# Substitutions in a helical minibinder against a Spodoptera lipase-like protein

The target was pancreatic lipase-related protein 2-like from Spodoptera, in a sequence that may represent a single domain of the protein.

Target sequence: MFKLAIVLAALAVIRAEDGVSNTYYLYTLENPIEPEILDPTVPFSRYSNFKITDNTVILVHGHQGSVHSDFNTLIKDAIISHQRPHNVIVVDWSSEAGQGYSEARQAVPLVAHHLADFINWLETEARLIRSTLHLVGFNLGAHIVGQAGRRLDQGLGRVGRITGLDPAASRWGSDSGRLADSDAMYVEVIHTDITGPGSNGIGTAIGDINFFVNGGSNQPGCVGHVCNHNRAYEVYAASMSNSELVGYPCSTDLQNTLNRCRGDPLHMGGLVLSKTGSNKYRVNTSGRWPY

Starting minibinder, 92 residues: MSESEEKVQRAERVLEALMERGERYANSGDDDDESDDRADYYLQLLRAFAVRLGERYGSSSDDDESSEEVQELAQQVAQKVAEMRRQRRRRR

Computed backbone of the complex, before any changes:
Amino acid sequence: MFKLAIVLAALAVIRAEDGVSNTYYLYTLENPIEPEILDPTVPFSRYSNFKITDNTVILVHGHQGSVHSDFNTLIKDAIISHQRPHNVIVVDWSSEAGQGYSEARQAVPLVAHHLADFINWLETEARLIRSTLHLVGFNLGAHIVGQAGRRLDQGLGRVGRITGLDPAASRWGSDSGRLADSDAMYVEVIHTDITGPGSNGIGTAIGDINFFVNGGSNQPGCVGHVCNHNRAYEVYAASMSNSELVGYPCSTDLQNTLNRCRGDPLHMGGLVLSKTGSNKYRVNTSGRWPY
Amino acid sequence: MSESEEKVQRAERVLEALMERGERYANSGDDDDESDDRADYYLQLLRAFAVRLGERYGSSSDDDESSEEVQELAQQVAQKVAEMRRQRRRRR
């Protein structure tokens, strides 16, 4: 009893000494319900479910989030049930994310640093190929995945794709640490709550391709900014099976506002590693699943 | 236990868990549209997941009887989850 408590306490101290509260949960078709917790301090050979032949998606929740957030559950289940198998890694940074907004925002660079180190560990131990890696971040998590991609690029090149889901707005508008289109080979952003007092999402088209869902605000079936904000990950999850979630290119912001974007359509979301198109699209959705 | 038998046993455990999860979503009792939409989403995903498991283990060439057994079970789970979804829709 006492010796086990000392061992458990030592394991907790080891995780804290990494300077990160991040916990990494692996889901695959072999373990779609019960995760493997990937601990970079133990040999990778202890983990049997990671498939080196499958592409990998990493999910990073936002402010007030955790491994249990709907963001994680909806998207993980959508990816696991997708025709092409993927490794899905859910990042829990809830110790920092659960603080006030200022504290959570200040933690973003540290969380991103440890995420980048974790990705390096997968490259070394699991032969992860970073050009096929897809990072998905919601709210503050969008800036975390951006900074992680940027940090990795200072070594061996850019990660394959970043998807930013309504990236956090407050105090990010002029911050050079925000998600940028240079942070991955392909950066896609989905905007759902970008206008009005208290809006949560950045309105600037910071990705290579930016989808403004219903113009980027006032989502059908939503009351309030939290509902509008959360629609970003809801429509992204739906995009795994809904091929009709397409956008039309916008030449101007006024076209987006007036719902007059037109041209060749482009599918929003999904898991393809790259798309070619215009910088801004408007996607019109209903207020109910599958949108 | 052989690798083939381990895969079959793992698939059976996952399929049982999917069935239990499907029953929980089908029996939630929540009436509002958002809760119904969320339940319908999960039931759709669980059905697709069962089909994917059946394809993964049913296309193996190493053990045809075990592969057929898993494929049949996965199809039965997928059909049951689809029925749970239809019954939930009629409840509305």

The site centred on a helical stretch of the target, where nonpolar L74, A78 and I80 lay among charged D70, K76 and D77. It was flanked by a target loop carrying L29, E30 and P32 and by another carrying R288 and W289. The starting binder met this surface mainly through helix 2, with some help from helix 1.

All structures and binding effects described here were computed rather than measured, so however plausible, they remain predictions. Each variant was built from and compared with the parent sequence, meaning the best design up to that point.

## 1. R38I, Y42V, R52Y

The variant with R38I, Y42V and R52Y, all in helix 2, ranked lower than the starting design. In the parent sequence, R38 formed salt bridges with target D70 and E234, Y42 lay against target T73, L74 and D77, and R52 hydrogen-bonded to the backbone of target H82. The variant could not be placed reliably on the target. Isoleucine cannot pair with acids and valine covers less surface than tyrosine, so either loss may have mattered, as may the change at position 52.

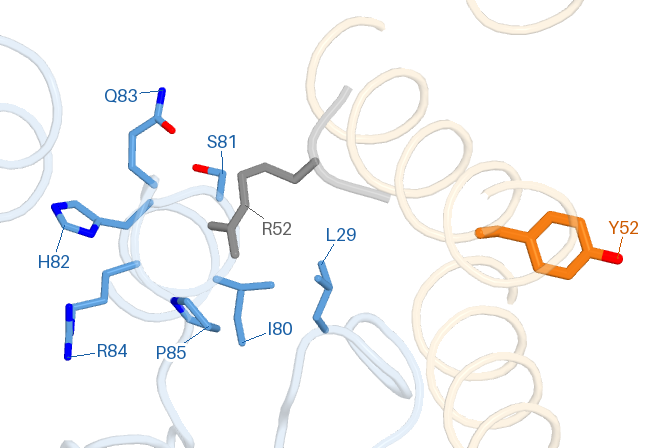
R52Y is shown on the parent's pose near target H82 and Q83, with the old side chain gray, the new one orange and target residues blue. Throughout, dashed lines are the polar contacts of just the one model drawn; the discussion ignores those that don't recur across predictions.

## 2. R38D, Y42F, R52Q

Changing the same positions with R38D, Y42F and R52Q gave a variant predicted to bind more weakly. No dependable bound structure emerged. In the parent's arrangement, aspartate at binder position 38 would have faced target D70 and E234, plausibly turning attraction into repulsion. The binder also lost a hydroxyl at position 42 and a positive charge at 52, and these effects could not be separated.

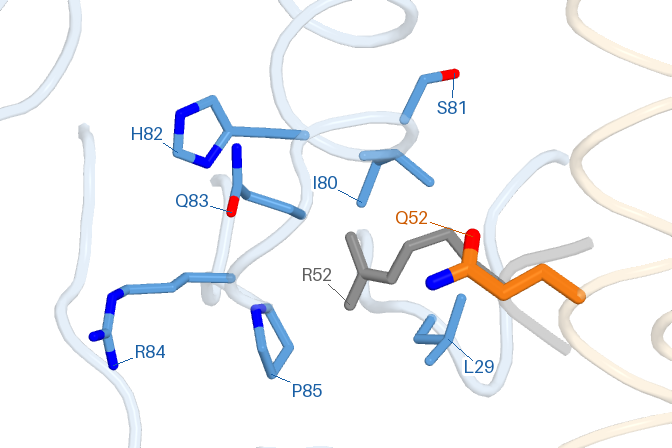
R52Q is shown with target L29, S81, H82 and Q83.

## 3. Y41D, Y42W

With Y41D and Y42W in helix 2, the design was predicted to bind worse. Binder Y41 had rested against target L74 and W289 and hydrogen-bonded to the backbone of that leucine, which binder Y42 also touched. The variant's position was uncertain. A short, charged aspartate probably suited this nonpolar patch poorly, and tryptophan may have been too bulky next door.

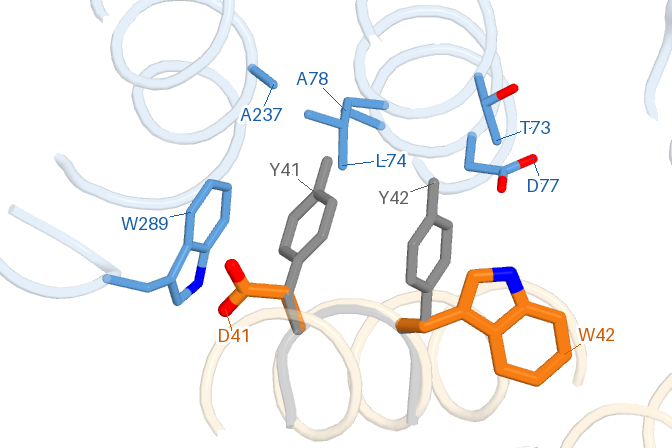
Y41D and Y42W are overlaid on the parent's pose beside target L74, D77 and W289.

## 4. L45M, F49H

The helix 2 pair L45M and F49H ranked lower, leaving the starting design as the parent sequence. Binder L45 had contacted target D77 and A78, while binder F49 covered target P32 and I80. Histidine is smaller and more polar than phenylalanine, and methionine is more flexible than leucine. Looser hydrophobic packing was therefore a reasonable explanation, though there was no trustworthy complex to check it against.

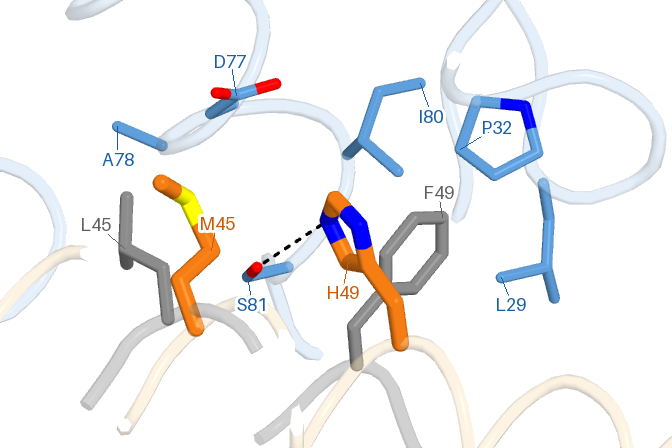
F49H and L45M are shown with target P32, D77, A78 and I80.

## 5. R10Q, A17M

Introducing R10Q and A17M into helix 1 gave a design predicted to bind more tightly, and it became the parent sequence. Binder A17 had only grazed target I33, whereas the longer methionine reached target P32, I33 and D77. Binder Q10 replaced a salt bridge to target E30 with a hydrogen bond and also leaned on target L29.

Elsewhere, binder R13 gained contact with target P32 and a hydrogen bond to the backbone of target E30, and binder Y41 reached target A237. Helix 1 seemed to sit more snugly against the target loop, although neither substitution could be credited alone.

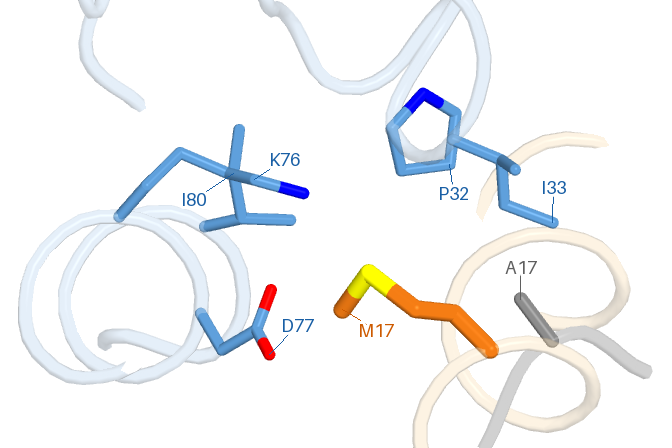
A17M is shown near target P32, I33 and D77, with the old binder laid onto the new pose.

## 6. V14I, R21Y, D36E

The combination of V14I and R21Y in helix 1 with D36E in helix 2 ranked far lower. In the parent sequence, V14 fitted against target P32, I80 and S81, and R21 formed a salt bridge with target D77 despite the nearby positive charge of target K76. Binder D36 only brushed target R288. The variant had no convincing placement, perhaps because the salt bridge was removed or because isoleucine crowded a space that valine already filled.

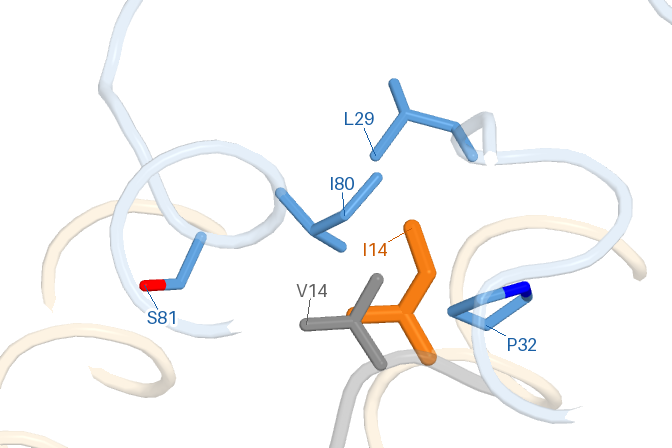
V14I is overlaid on the parent's pose among target L29, P32, I80 and S81.

## 7. M17R, L18Q, D40F

A variant carrying M17R and L18Q in helix 1 and D40F in helix 2 was predicted to bind much more weakly. Binder M17 had spanned target P32, I33 and D77, binder L18 had lightly touched target S81, and binder D40 had lain against target W289. The new contacts could not be established. Making the nonpolar face of helix 1 polar may have been costly, and phenylalanine may have lacked room beside the target's tryptophan.

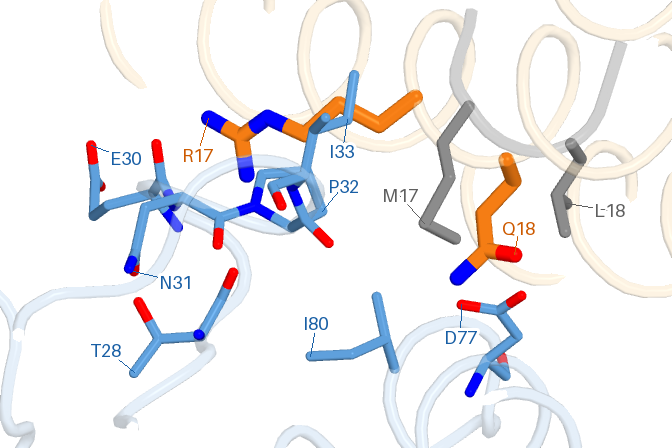
M17R and L18Q are drawn on the parent's pose with target P32, I33, D77 and I80.

## 8. Y42F, R52E

After the helix 2 substitutions Y42F and R52E, the design was predicted to bind far worse. In the parent sequence, Y42 hydrogen-bonded to target D77 and R52 to the backbone of target S81. Phenylalanine lacks the hydroxyl, and a charged glutamate side chain cannot donate a hydrogen bond to a backbone carbonyl. Losing these donors was a plausible cause, but the variant's binding geometry remained unresolved.

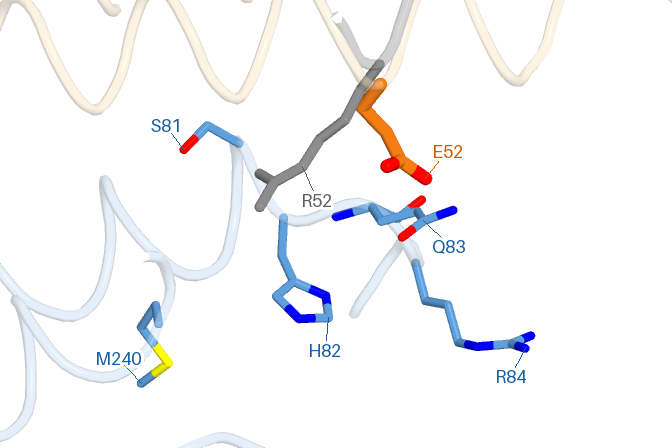
R52E is placed on the parent's pose next to target S81, H82 and Q83.

## 9. D40A, Y41F, R56E

The variant combining D40A, Y41F and R56E in helix 2 ranked higher, and all three substitutions were carried forward. Binder A40 kept the contact with target W289 without placing a charge against the ring. Binder F41 gave up the hydrogen bond to the backbone of target L74 but still nestled against target L74, A237 and W289, suggesting that the ring mattered more than the hydroxyl.

Binder R56 had hydrogen-bonded to the backbone of target H82 and Q83, while its replacement made no lasting contact. Binder R52, however, gained hydrogen bonds to the backbone of target I80 and H82 and touched target L29, and binder V14 lost contact with target S81. A less polar surface around target W289 may have helped outweigh the losses.

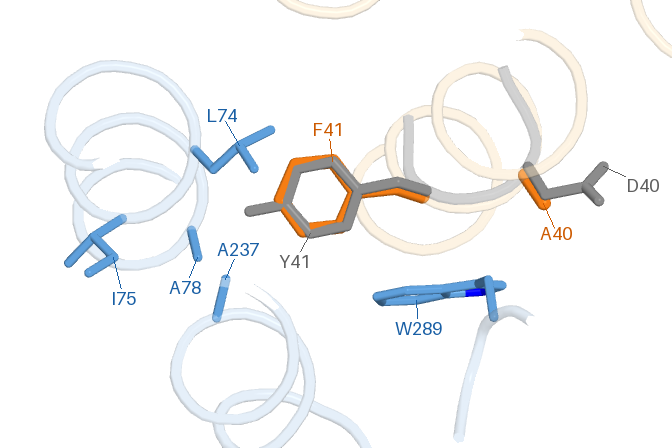
Y41F and D40A are shown with target L74, A78, A237 and W289.

## 10. R21F, E34N, D37E

With R21F in helix 1 and E34N and D37E in helix 2, the design ranked far lower. Binder R21 had paired with target D77, while binder D37 had a salt bridge to target R288 and a hydrogen bond to the backbone of target W289. No reliable complex was obtained. E34N should have eased repulsion from target D70, but removing the arginine, lengthening the closely fitted aspartate, or both may have cost more.

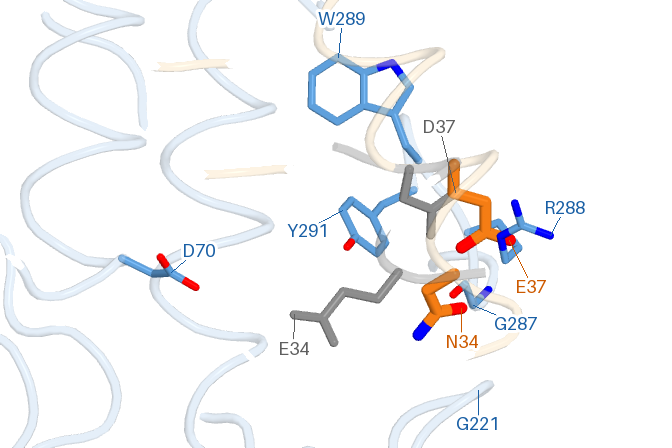
D37E and E34N are overlaid on the parent's pose near target D70, R288 and W289.

## 11. S59T, V81A

S59T in a binder loop and V81A in helix 3 left the ranking about the same and were not kept. Neither position made a persistent contact with the target before or after, which was consistent with the neutral result.

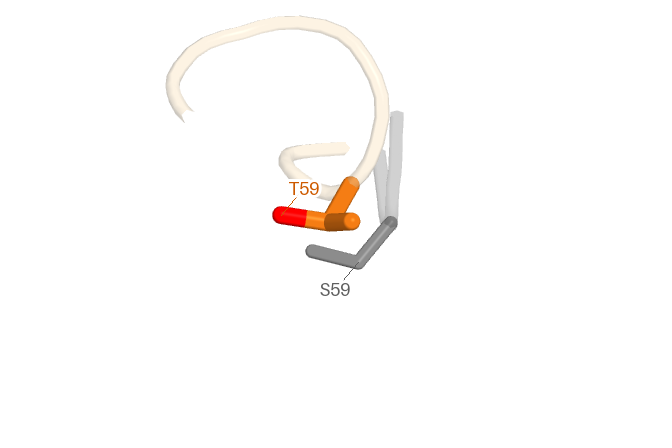
S59T is shown with no target residue close enough to be drawn.

## 12. M17R, R21T

The helix 1 substitutions M17R and R21T produced a variant predicted to bind much more weakly. Binder T21 made no steady contact, and the salt bridge to target D77 passed to binder R17. That arginine still touched target I33, but it lay near the like-charged target K76 and lacked methionine's contact with target P32. Moving the charge one helical turn apparently could not replace having nonpolar packing at position 17 together with a salt bridge from 21.

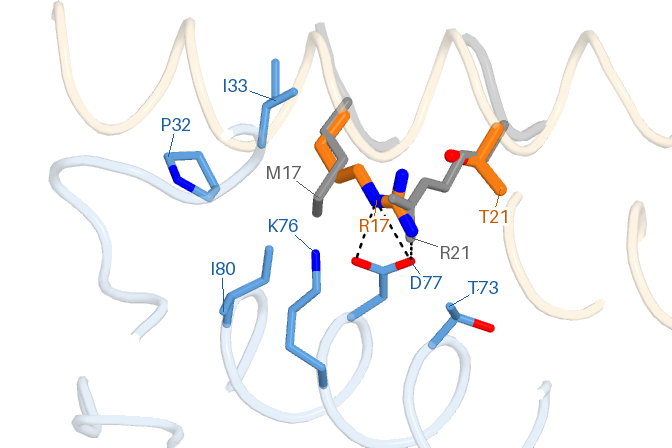
M17R and R21T are shown with target P32, I33, K76 and D77.

## 13. D33N, R52K

A variant with D33N and R52K in helix 2 was predicted to bind about as well as the parent sequence, which was retained. Binder N33 stayed against target R288, with a hydrogen bond in place of the salt bridge. Binder K52 hydrogen-bonded to the backbone of target H82 and Q83, where arginine had used I80 and H82, and it no longer touched target L29. Both replacements seemed to preserve much of the original function.

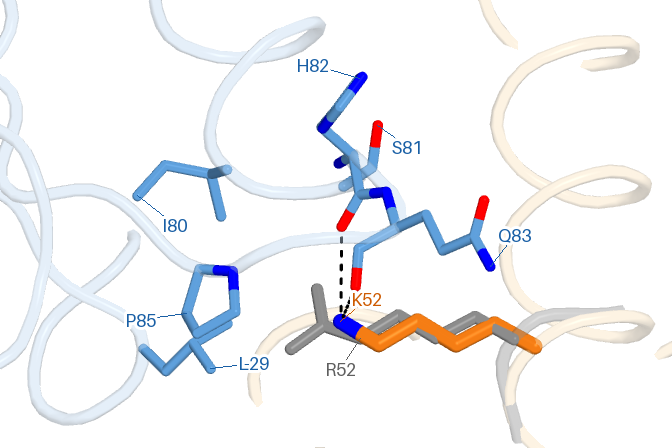
R52K is shown beside target L29, I80, H82 and Q83.

## 14. E6R, Q44D

With E6R in helix 1 and Q44D in helix 2, the design was predicted to bind better and became the parent sequence. Binder E6 had sat close to the similarly negative target E30, and arginine turned that repulsion into a salt bridge. Binder D44 kept glutamine's contact with target W289 and added a hydrogen bond to it. Together these gains presumably outweighed the loss of binder F41's contact with target A237 and of binder R52's hydrogen bond to the backbone of target I80.

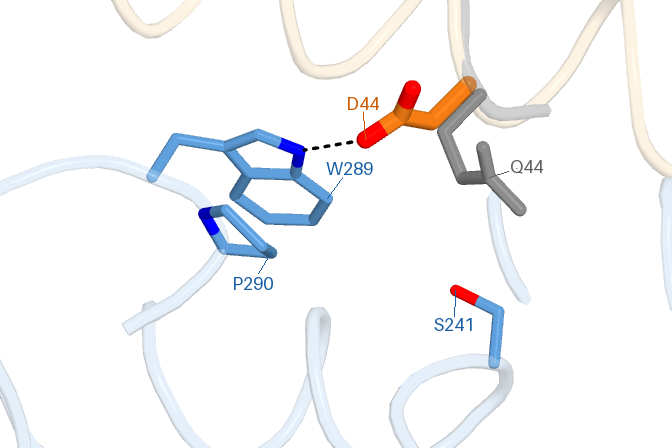
Q44D is shown with target S241, W289 and P290.

## 15. E12R, M84L

E12R in helix 1 and M84L in helix 3 together ranked higher, and both were kept. Neither position engaged the target steadily in either design, so the contacts did not explain the gain. An effect on the binder's own fold or overall charge was possible.

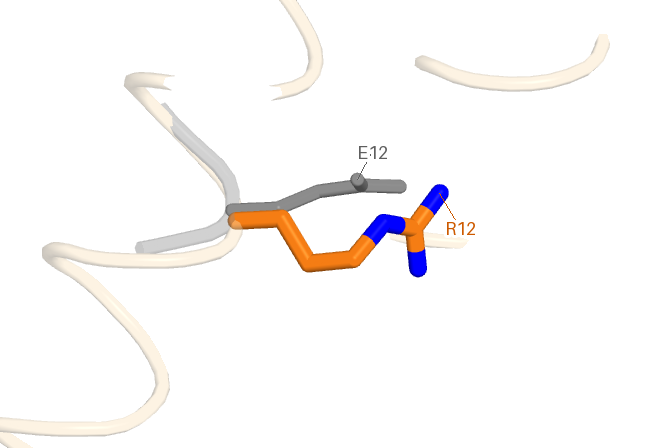
E12R is shown with no target residue near enough to appear.

## 16. L43I, R52H

The variant with L43I and R52H in helix 2 was predicted to bind more tightly, and both substitutions were adopted. Binder position 43 had no stable target contact with either side chain. Binder H52 stayed against target Q83 and hydrogen-bonded to its backbone, whereas arginine had bonded to that of target H82. A compact, less flexible side chain may have suited this loop, though an indirect contribution from L43I could not be excluded.

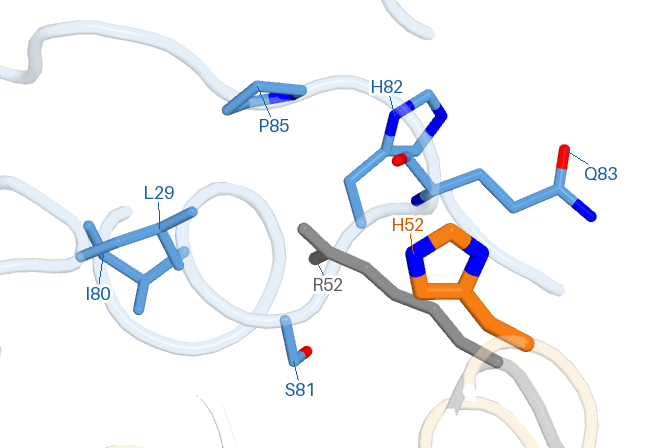
R52H is shown with target I80, S81, H82 and Q83.

## The final design

Variant 16 was the best design overall and ranked far higher than the start, with a confidently predicted interface. It carried E6R, R10Q, E12R, A17M, D40A, Y41F, L43I, Q44D, R52H, R56E and M84L.

Final sequence: MSESERKVQQARRVLEMLMERGERYANSGDDDDESDDRAAFYIDLLRAFAVHLGEEYGSSSDDDESSEEVQELAQQVAQKVAELRRQRRRRR

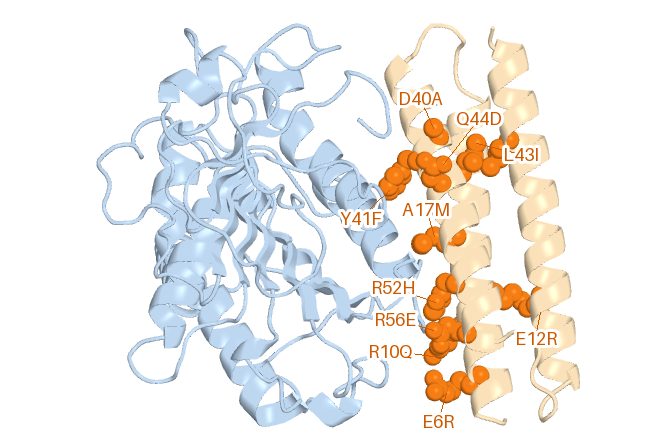
The whole final complex is shown with the target pale blue, the binder pale orange and side chains that differ from the start as orange spheres.

## What this target wants from a binder

Because substitutions were always made in groups, the preferences at single positions are inferences. On binder helix 1, the predictions favored positive or hydrogen-bonding side chains around target E30, supplied by binder R6, Q10 and R13. They also favored nonpolar packing over target P32 from binder V14 and M17, with binder R21 reaching target D77.

On helix 2, the favored designs kept binder D33, D36 and D37 by target R288, and binder R38 by target D70 and E234. Between the two target loops, binder F41, Y42, L45 and F49 covered the central helix, with the tyrosine hydrogen-bonding to target D77. Target W289 was best matched by a small side chain at binder position 40, an aromatic ring at 41 and a hydrogen-bond acceptor at 44. Binder position 52 appeared to need a donor for the target backbone near H82 and Q83, a role filled by arginine, lysine or histidine.

The predictions disfavored variants that removed the arginine at binder position 21 or 38, put a charge at 17 or 41, replaced Y42 or F49, lengthened V14 or D37, or placed glutamate, glutamine or tyrosine at 52. Overall, they favored a well-packed, largely nonpolar centre bordered by charges complementary to the target's.